An isoleucine on a strand near the C-terminus lay at the centre of the chosen site on the target, the ribonuclease VapC from Cyanophyceae. A loop led into this strand, and charged residues bordered the site.

The target sequence was: MGYLLDTNIVTAILKDNQVVVERLSAVRLQGKDVFISCITYLETEAGLLAVKATKKLARFQNLCRTDLRVLLLDTMEIVHQAAAISADLRLKGTPIQMADILIAATAISYNLIVVSDDSDMLRVQGLIVENWRR

The starting design, a helical minibinder of 94 residues, was: HDRRDDRRGDRGDDRDENREKLEDAIHELKILEHNLEKLKEAPNAEKNKKEIDELTKIIREIRELLKKGVDFDADEVEEKMFEAEEIIEKIMSN

This is the structural model for those sequences.
């Protein structure tokens, strides 16, 4: 059983949010896998490059070598899940950002718990959510 | 008087902090209710019935604790939230 962190949670880790960092350490000591989507990798790197945060970028890259695993959008199952989520939310008139759709689709495809404090994730049918900023 | 206003200010600061904690707890309860709904609909719900019933009970207990509004016991609610998460993780592993 594993977790998929959204971009806000990764940002909190890089800012040394004590609650999130302690929770990450605890689940890793329990032998549980912690992932991010390549979408989260993209968003995090782009944000850090935009503000020229070279030290945080190096720390993020090291975090992805040691404590996190990056999942690619490399199966058609992820694509089909993302399309279904997008269509469902559009028909309901409650769209969410495509980045969040792709993160959620990755979590569903790998049967992972999404770690997020974003209530938009609760709009996604079939997603199990935890909030580590608590 | 200013001293009482200082005490009201301290109570006001405490109430503002507790209101934020209450709003966070209500958001967390929404997450747990969402997760419970999904777990009840899953194909493996029958084999996890004991855990789902236990989760349902904990969610009810949290809801009762939150009825106190800003005076709720935040530590007890947090403890029950972690217990609920452990049950969810057990179900996800089965």
């Amino acid at each position: 059983m594993g977790y998929l962190l959204d971009t806000n949670i990764v940002t909190a880790i890089l800012k040394d949010n004590q609650v999130v960092v302690e929770r990450l350490s605890a689940v890793r000591l329990q032998g549980k896998d912690v992932f991010i989507s390549c979408i989260t990798y993209l968003e995090t790197e782009a944000g850090l490059l935009a503000v020229k945060a070279t030290k945080k970028l190096a720390r993020f890259q090291n975090l992805c070598r040691t404590d996190l695993r990056v999942l690619l959008l490399d199966t058609m199952e992820i694509v089909h899940q993302a399309a279904a989520i997008s269509a469902d939310l559009r028909l309901k008139g409650t769209p969410i950002q495509m980045a969040d759709i792709l993160i959620a689709a990755t979590a569903i495809s790998y049967n992972l718990i999404v770690v997020s404090d974003d209530s938009d994730m609760l709009r996604v049918q079939g997603l199990i959510v935890e909030n580590w900023r608590r | 008087h200013d001293r009482r206003d200082d005490r009201r200010g301290d109570r006001g600061d405490d109430r503002d902090e507790n209101r934020e904690k209450l709003e966070d707890a209500i958001h967390e309860l929404k997450i747990l209710e969402h997760n419970l709904e999904k777990l009840k609909e899953a194909p493996n719900a029958e084999k996890n019935k004991k855990e789902i019933d236990e989760l349902t009970k904990i969610i009810r207990e949290i809801r009762e604790l939150l009825k106190k509004g800003v005076d709720f016991d935040a530590d007890e609610v947090e403890e029950k939230m972690f217990e609920a998460e452990e049950i969810i993780e057990k179900i996800m592993s089965n």

That isoleucine, Ile128, touched the binder's Asn35, Lys38 and Leu39 in helix 1 and Met92 in helix 3. Each round changed the template, the best design up to that point, and was judged against it. All structures and effects on binding were predicted by computation, and none was measured.

In the first round, Phe82 in binder helix 3, which had no steady contact with the target, was changed to Leu. The variant ranked about the same and was set aside. Leucine made no lasting contact either.

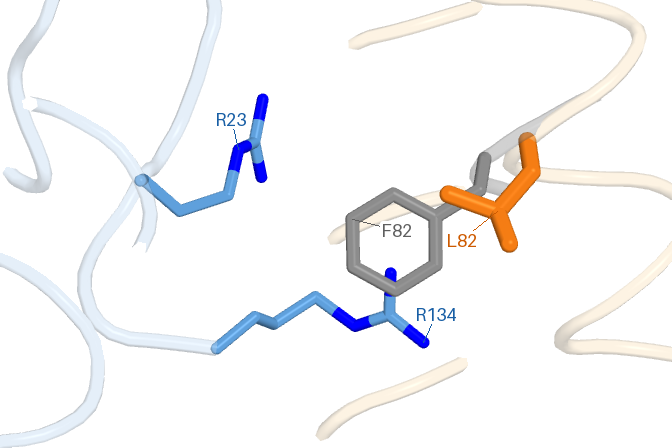
Binder Phe82 to Leu, with the old side chain in gray, the new one in orange and target Arg23 and Arg134 in blue. Throughout, dashed lines are the polar contacts of just the one model drawn; a bond that most other predictions lack is treated as absent in the text.

The second round changed Asp13 to Leu, at a position in binder helix 1 away from the target. Predicted affinity held level, and the template stayed. The leucine was also out of reach, which probably explained why losing a charge mattered so little.

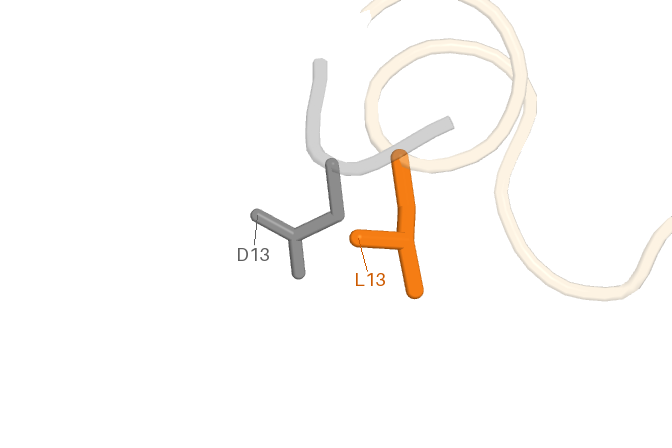
Binder Asp13 to Leu, with no target residue near enough to be drawn.

Round 3 changed binder Lys38 to Arg, where the lysine had rested against target Gly126 and Ile128. Predicted affinity rose, and the variant became the template. Arginine lay along target Gln125 and Gly126. Its broad guanidinium group may have fitted the loop better in this setting, although the contacts gave no clear reason.

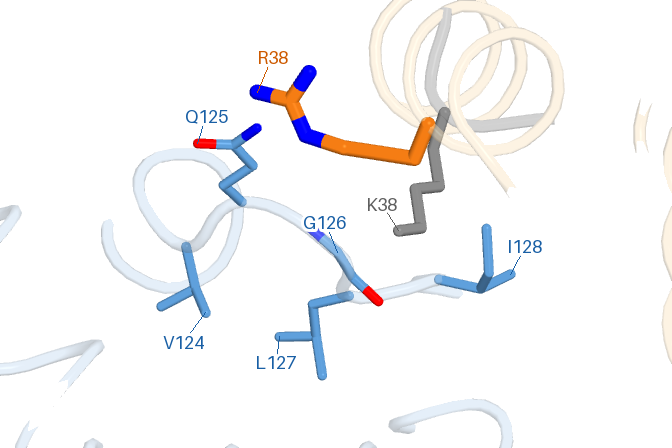
Binder Lys38 to Arg beside the target stretch from Val124 to Ile128.

In round 4, Glu89 in binder helix 3 was changed to Tyr. On the target, the glutamate had touched Met1, hydrogen-bonded to Tyr3 and formed a salt bridge with Lys32, while sitting near the like charge of Glu130. The design ranked better, and the change was carried forward. Tyrosine packed against target Met1, Tyr3 and Lys32, while binder Arg38 and Phe82 gained contact with target Ile128 and Arg23, respectively. A neutral ring probably covered this patch more fully while removing the repulsion.

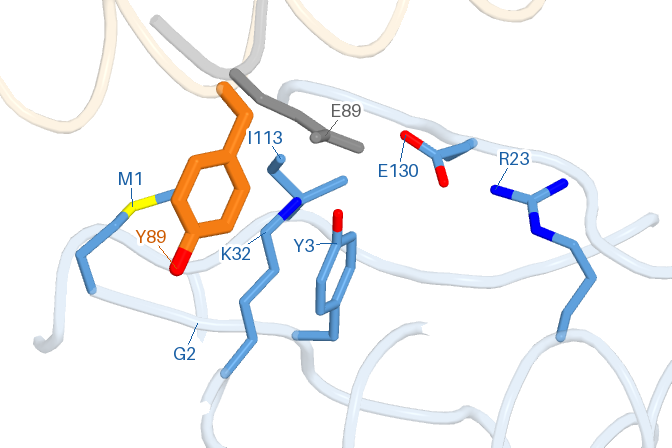
Binder Glu89 to Tyr among target Met1, Tyr3, Lys32, Ile113 and Glu130.

Round 5 combined Asn35 to Ile, Met81 to Asp and Met92 to Glu in the binder. Asn35 had touched target Ile128 and hydrogen-bonded to the backbone of Val129, and Met81 had only grazed target Arg134. Met92 had nestled among target Met1, Asn111, Ile113 and Ile128, with a backbone hydrogen bond to Asn111. The variant ranked far worse and could not be placed reliably on the target. Losing the asparagine's hydrogen bond and putting a charge on a largely nonpolar patch were both plausible causes, but they could not be separated.

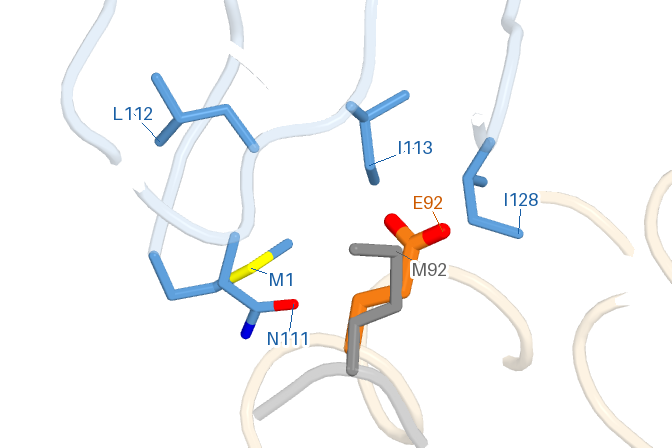
Binder Met92 to Glu, laid onto the earlier design's pose, with target Met1, Asn111, Leu112, Ile113 and Ile128.

Binder Tyr89, which lay against target Met1, Tyr3 and Lys32, was changed to Asp in round 6. Predicted affinity fell sharply. Aspartate still touched Met1 and formed a salt bridge with Lys32, but it lost Tyr3 and brought a negative charge back beside target Glu130. Binder Phe82, Glu85 and Met92 also lost contacts. The salt bridge apparently could not replace the ring's packing.

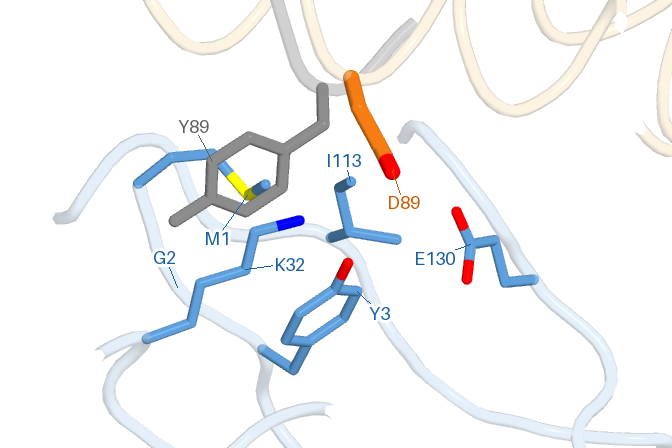
Binder Tyr89 to Asp with target Met1, Tyr3, Lys32 and Glu130.

Round 7 changed binder Leu39 to Met, Glu85 to Tyr and Met92 to Ser. Leu39 had touched target Ile128, Glu85 had formed salt bridges with target Arg23 and Arg134, and Met92 had covered the patch around target Ile113. The result was expected to be a much weaker binder, and no dependable bound arrangement emerged. Serine was probably too small to stand in for methionine, though the other changes may have contributed.

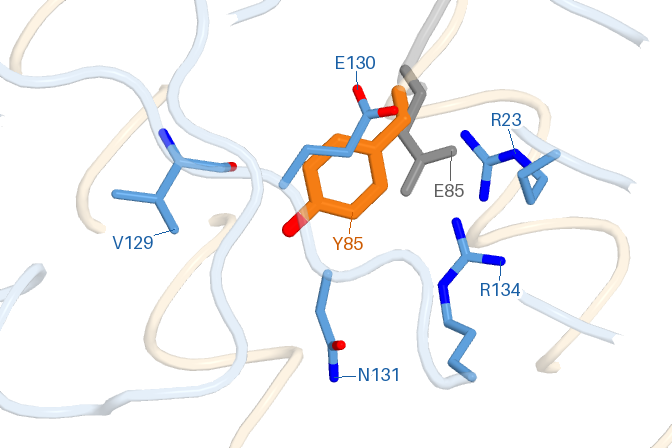
Binder Glu85 to Tyr, laid onto the earlier design's pose, near target Arg23, Glu130 and Arg134.

In round 8, Ile52 of binder helix 2, which had no regular partner on the target, was changed to Leu. The ranking hardly moved, and the change was not kept. Leucine also stayed off the interface, and a new contact between binder Met92 and target Leu112 brought no evident benefit.

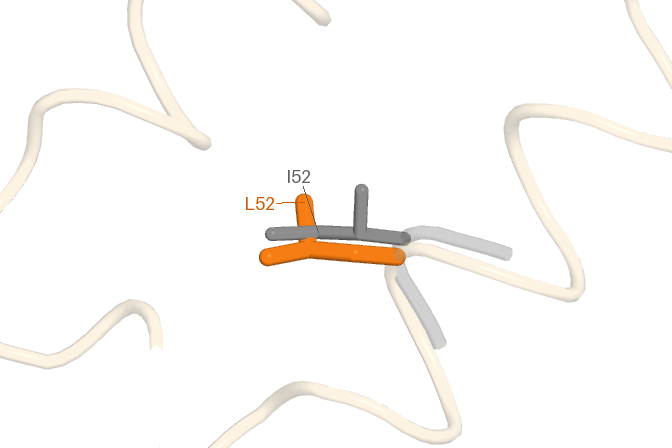
Binder Ile52 to Leu, with no target residue close enough to show.

Round 9 changed binder Glu28 to Gln, His34 to Ile and Ala42 to Phe. Glu28 had made a hydrogen bond to target Asn131 and a salt bridge with Arg134. His34 had touched target Leu122 and hydrogen-bonded to its backbone and that of Leu127, whereas Ala42, in a loop, had no steady contact. The variant was expected to be a stronger binder and became the template.

Gln28 now rested on target Arg134, Ile34 on target Leu122 and Phe42 on target Ile128. Binder Arg38 left Ile128 and hydrogen-bonded to the backbone of target Leu122, Val124 and Leu127, while binder Ile31 lost touch with target Val129. The gain may have come from added nonpolar cover, with arginine taking over the histidine's backbone partners, but no single change could be credited.

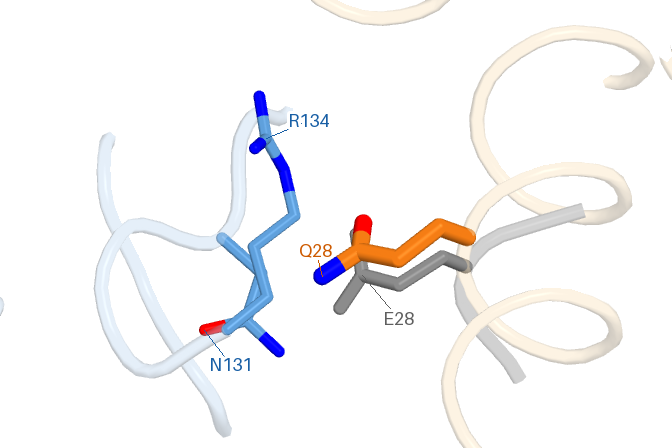
Binder Glu28 to Gln beside target Asn131 and Arg134.

Round 10 brought together binder Gln28 to Ile, Arg38 to Asn and Met81 to Phe. Gln28 had touched target Arg134, Met81 had only brushed it, and Arg38 had bonded to the target loop's backbone. Predicted affinity was essentially unchanged, so the template remained. Ile28 and Phe81 both packed against Arg134, which also gained a salt bridge from binder Glu78. Asn38 hydrogen-bonded to target Gln125 and the backbone of Gly126 and Leu127, so one set of loop bonds may simply have replaced another.

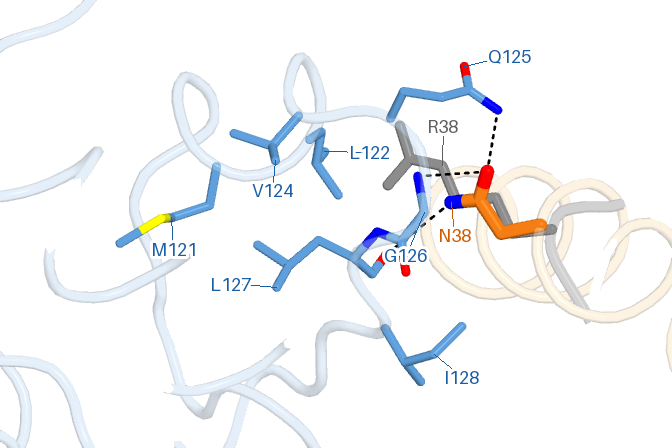
Binder Arg38 to Asn with target Leu122, Val124, Gln125, Gly126 and Leu127.

In round 11, binder Asn35 was changed to Asp, where the amide had lain against target Ile128 and bonded to the backbone of Val129. The design ranked far worse, with no credible position on the target. Aspartate has nearly the same shape, but it is charged and its side chain cannot donate a hydrogen bond. This suggested that the target strand needed a donor here, tolerated a charge poorly, or both.

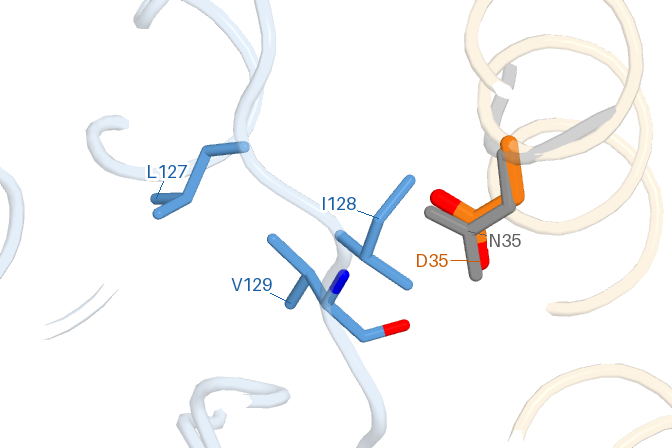
Binder Asn35 to Asp, laid onto the earlier design's pose, beside target Leu127, Ile128 and Val129.

Round 12 reversed a charge by changing binder Glu85 to Arg. The glutamate had paired with target Arg23 and Arg134 while lying against the like-charged Glu130. The variant ranked level with the template and was not adopted. Arginine packed against Arg23 and Glu130, and binder His27 gained a hydrogen bond to target Asn131 and contact with Arg134. On this mixed patch, either charge probably met some repulsion.

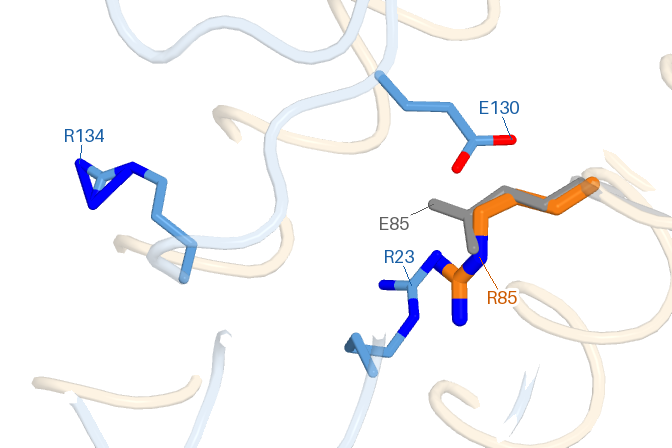
Binder Glu85 to Arg among target Arg23, Glu130 and Arg134.

Binder Tyr89, by then touching target Ile113 as well as Met1, Tyr3 and Lys32, was changed to Lys in round 13. A large fall in predicted affinity followed. Lysine touched Met1 and hydrogen-bonded to Tyr3, but lost Lys32 and Ile113. Since both charges had now fared worse than tyrosine, its broad, neutral ring seemed to be what suited the patch.

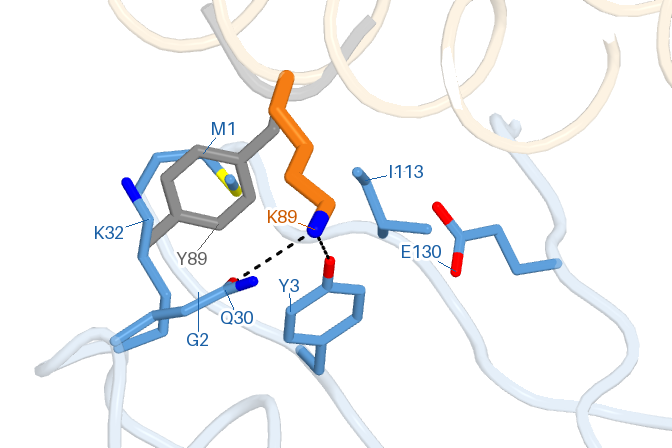
Binder Tyr89 to Lys with target Met1, Tyr3, Lys32 and Ile113.

Round 14 changed Glu78 to Val in binder helix 3, where the glutamate had no persistent target contact. No appreciable difference in ranking appeared, and the template was retained. Valine likewise found no partner.

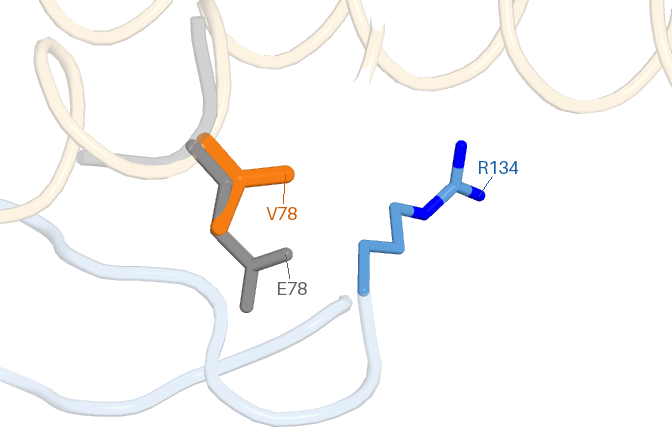
Binder Glu78 to Val near target Arg134.

In round 15, binder Arg38, which bonded to the backbone of target Leu122, Val124 and Leu127, was changed back to Lys. Predicted affinity stayed about the same, and arginine was kept. Lysine made the same backbone bonds and touched target Leu127 and Ile128, while binder Phe42 reached target Gly126. Arginine's earlier advantage thus seemed to depend on its surroundings, which had changed in round 9.

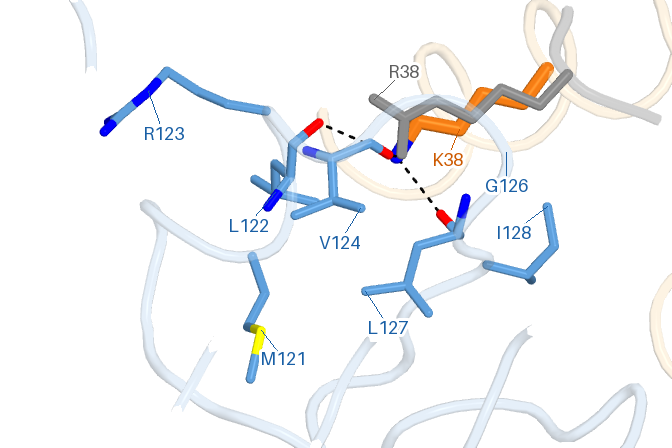
Binder Arg38 to Lys with target Leu122, Val124, Gly126, Leu127 and Ile128.

Round 16 changed binder Gln28 to Ala, Glu85 to Lys and Ile88 to Val. On the target, the glutamine had touched Arg134, the glutamate had paired with Arg23 and Arg134, and the isoleucine had skimmed Ile113 and Ile128. This design ranked worse. Alanine had no steady contact, lysine touched target Glu130 but sat near the like charge of Arg23, and valine remained marginal. Because arginine had been tolerated at binder position 85, charge reversal alone was an unconvincing explanation, and small losses may have added up.

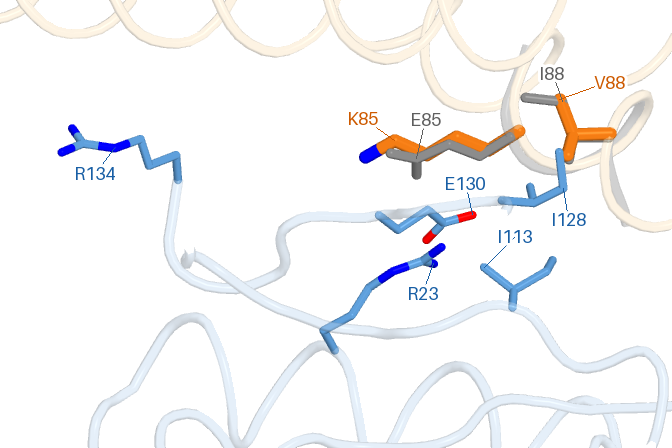
Binder Glu85 to Lys and Ile88 to Val with target Arg23, Ile113, Ile128, Glu130 and Arg134.

Binder His27 to Met, Asn35 to Leu and Tyr89 to Ile made up round 17. His27 had scarcely reached target Asn131, Asn35 had bonded to the backbone of target Val129, and Tyr89 had covered the patch around target Tyr3. Predicted affinity fell steeply, and the complex could not be modelled with confidence. Removal of the amide, the ring or both was the likely cause, as each position had proved sensitive alone.

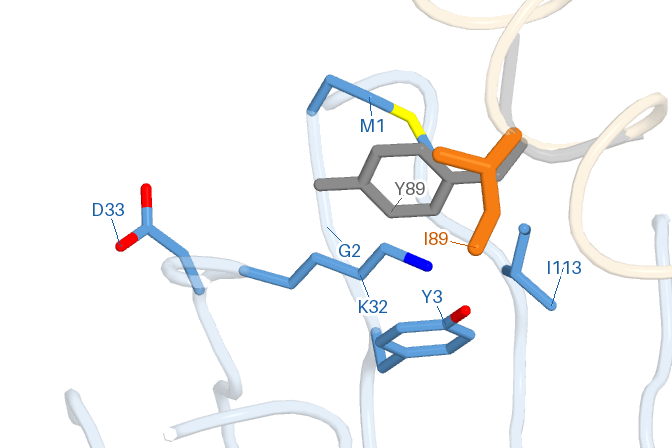
Binder Tyr89 to Ile, laid onto the earlier design's pose, with target Met1, Tyr3, Lys32 and Ile113.

Round 18 changed binder Gln28 to Asp, Asn35 to Trp and Glu85 to Asn. Gln28 had leaned on target Arg134, Asn35 had met target Ile128 and Val129, and Glu85 had bridged target Arg23 and Arg134. A far weaker binder was predicted, with no trustworthy placement on the target. Tryptophan was probably too bulky to reproduce asparagine's close approach to the strand, although its effect was not isolated.

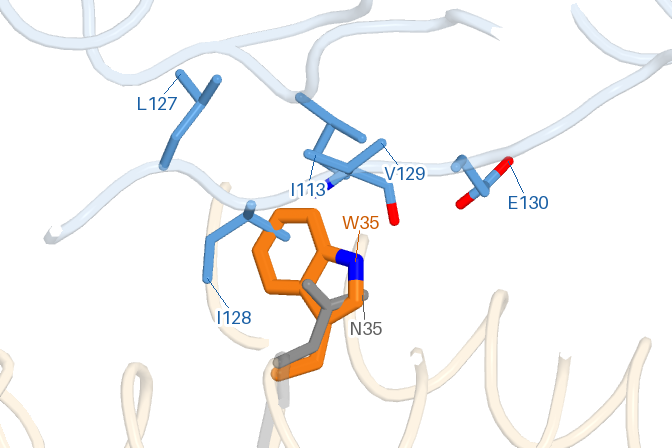
Binder Asn35 to Trp, laid onto the earlier design's pose, with target Ile113, Leu127, Ile128, Val129 and Glu130.

The best design overall was the template from round 9, which carried Glu28 to Gln, His34 to Ile, Lys38 to Arg, Ala42 to Phe and Glu89 to Tyr. It ranked far better than the starting design, and its interface was predicted with confidence.

Its sequence was: HDRRDDRRGDRGDDRDENREKLEDAIHQLKILEINLERLKEFPNAEKNKKEIDELTKIIREIRELLKKGVDFDADEVEEKMFEAEEIIYKIMSN

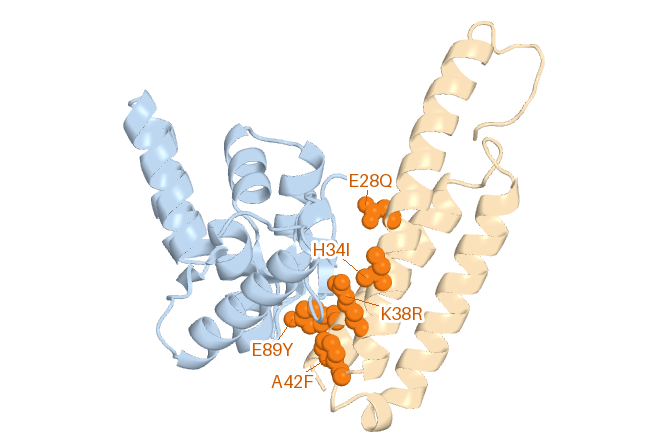
The whole final complex, with the target in pale blue, the binder in pale orange and the side chains that differ from the start as orange spheres.

Taken together, the predictions favored a binder that surrounded target Ile128 with nonpolar side chains and hydrogen-bonded to the nearby backbone. Binder Leu39, Phe42 and Met92 supplied that cover, and Ile31 and Ile34 lay on target Leu122, though none was tested alone. The clearest preferences were for a small, neutral amide at binder position 35, facing the backbone of target Val129, and for tyrosine at position 89, spread over target Met1, Tyr3, Lys32 and Ile113. Binder position 38 suited a hydrogen-bond donor that reached the target loop, with arginine and lysine comparable in the final setting, while position 85 accepted glutamate or arginine.

The predictions disfavored aspartate at binder position 35 and either charge at 89. Every combination that replaced binder Asn35, or made Met92 small or charged, also ranked far worse, whereas single changes at positions without steady target contact made no appreciable difference.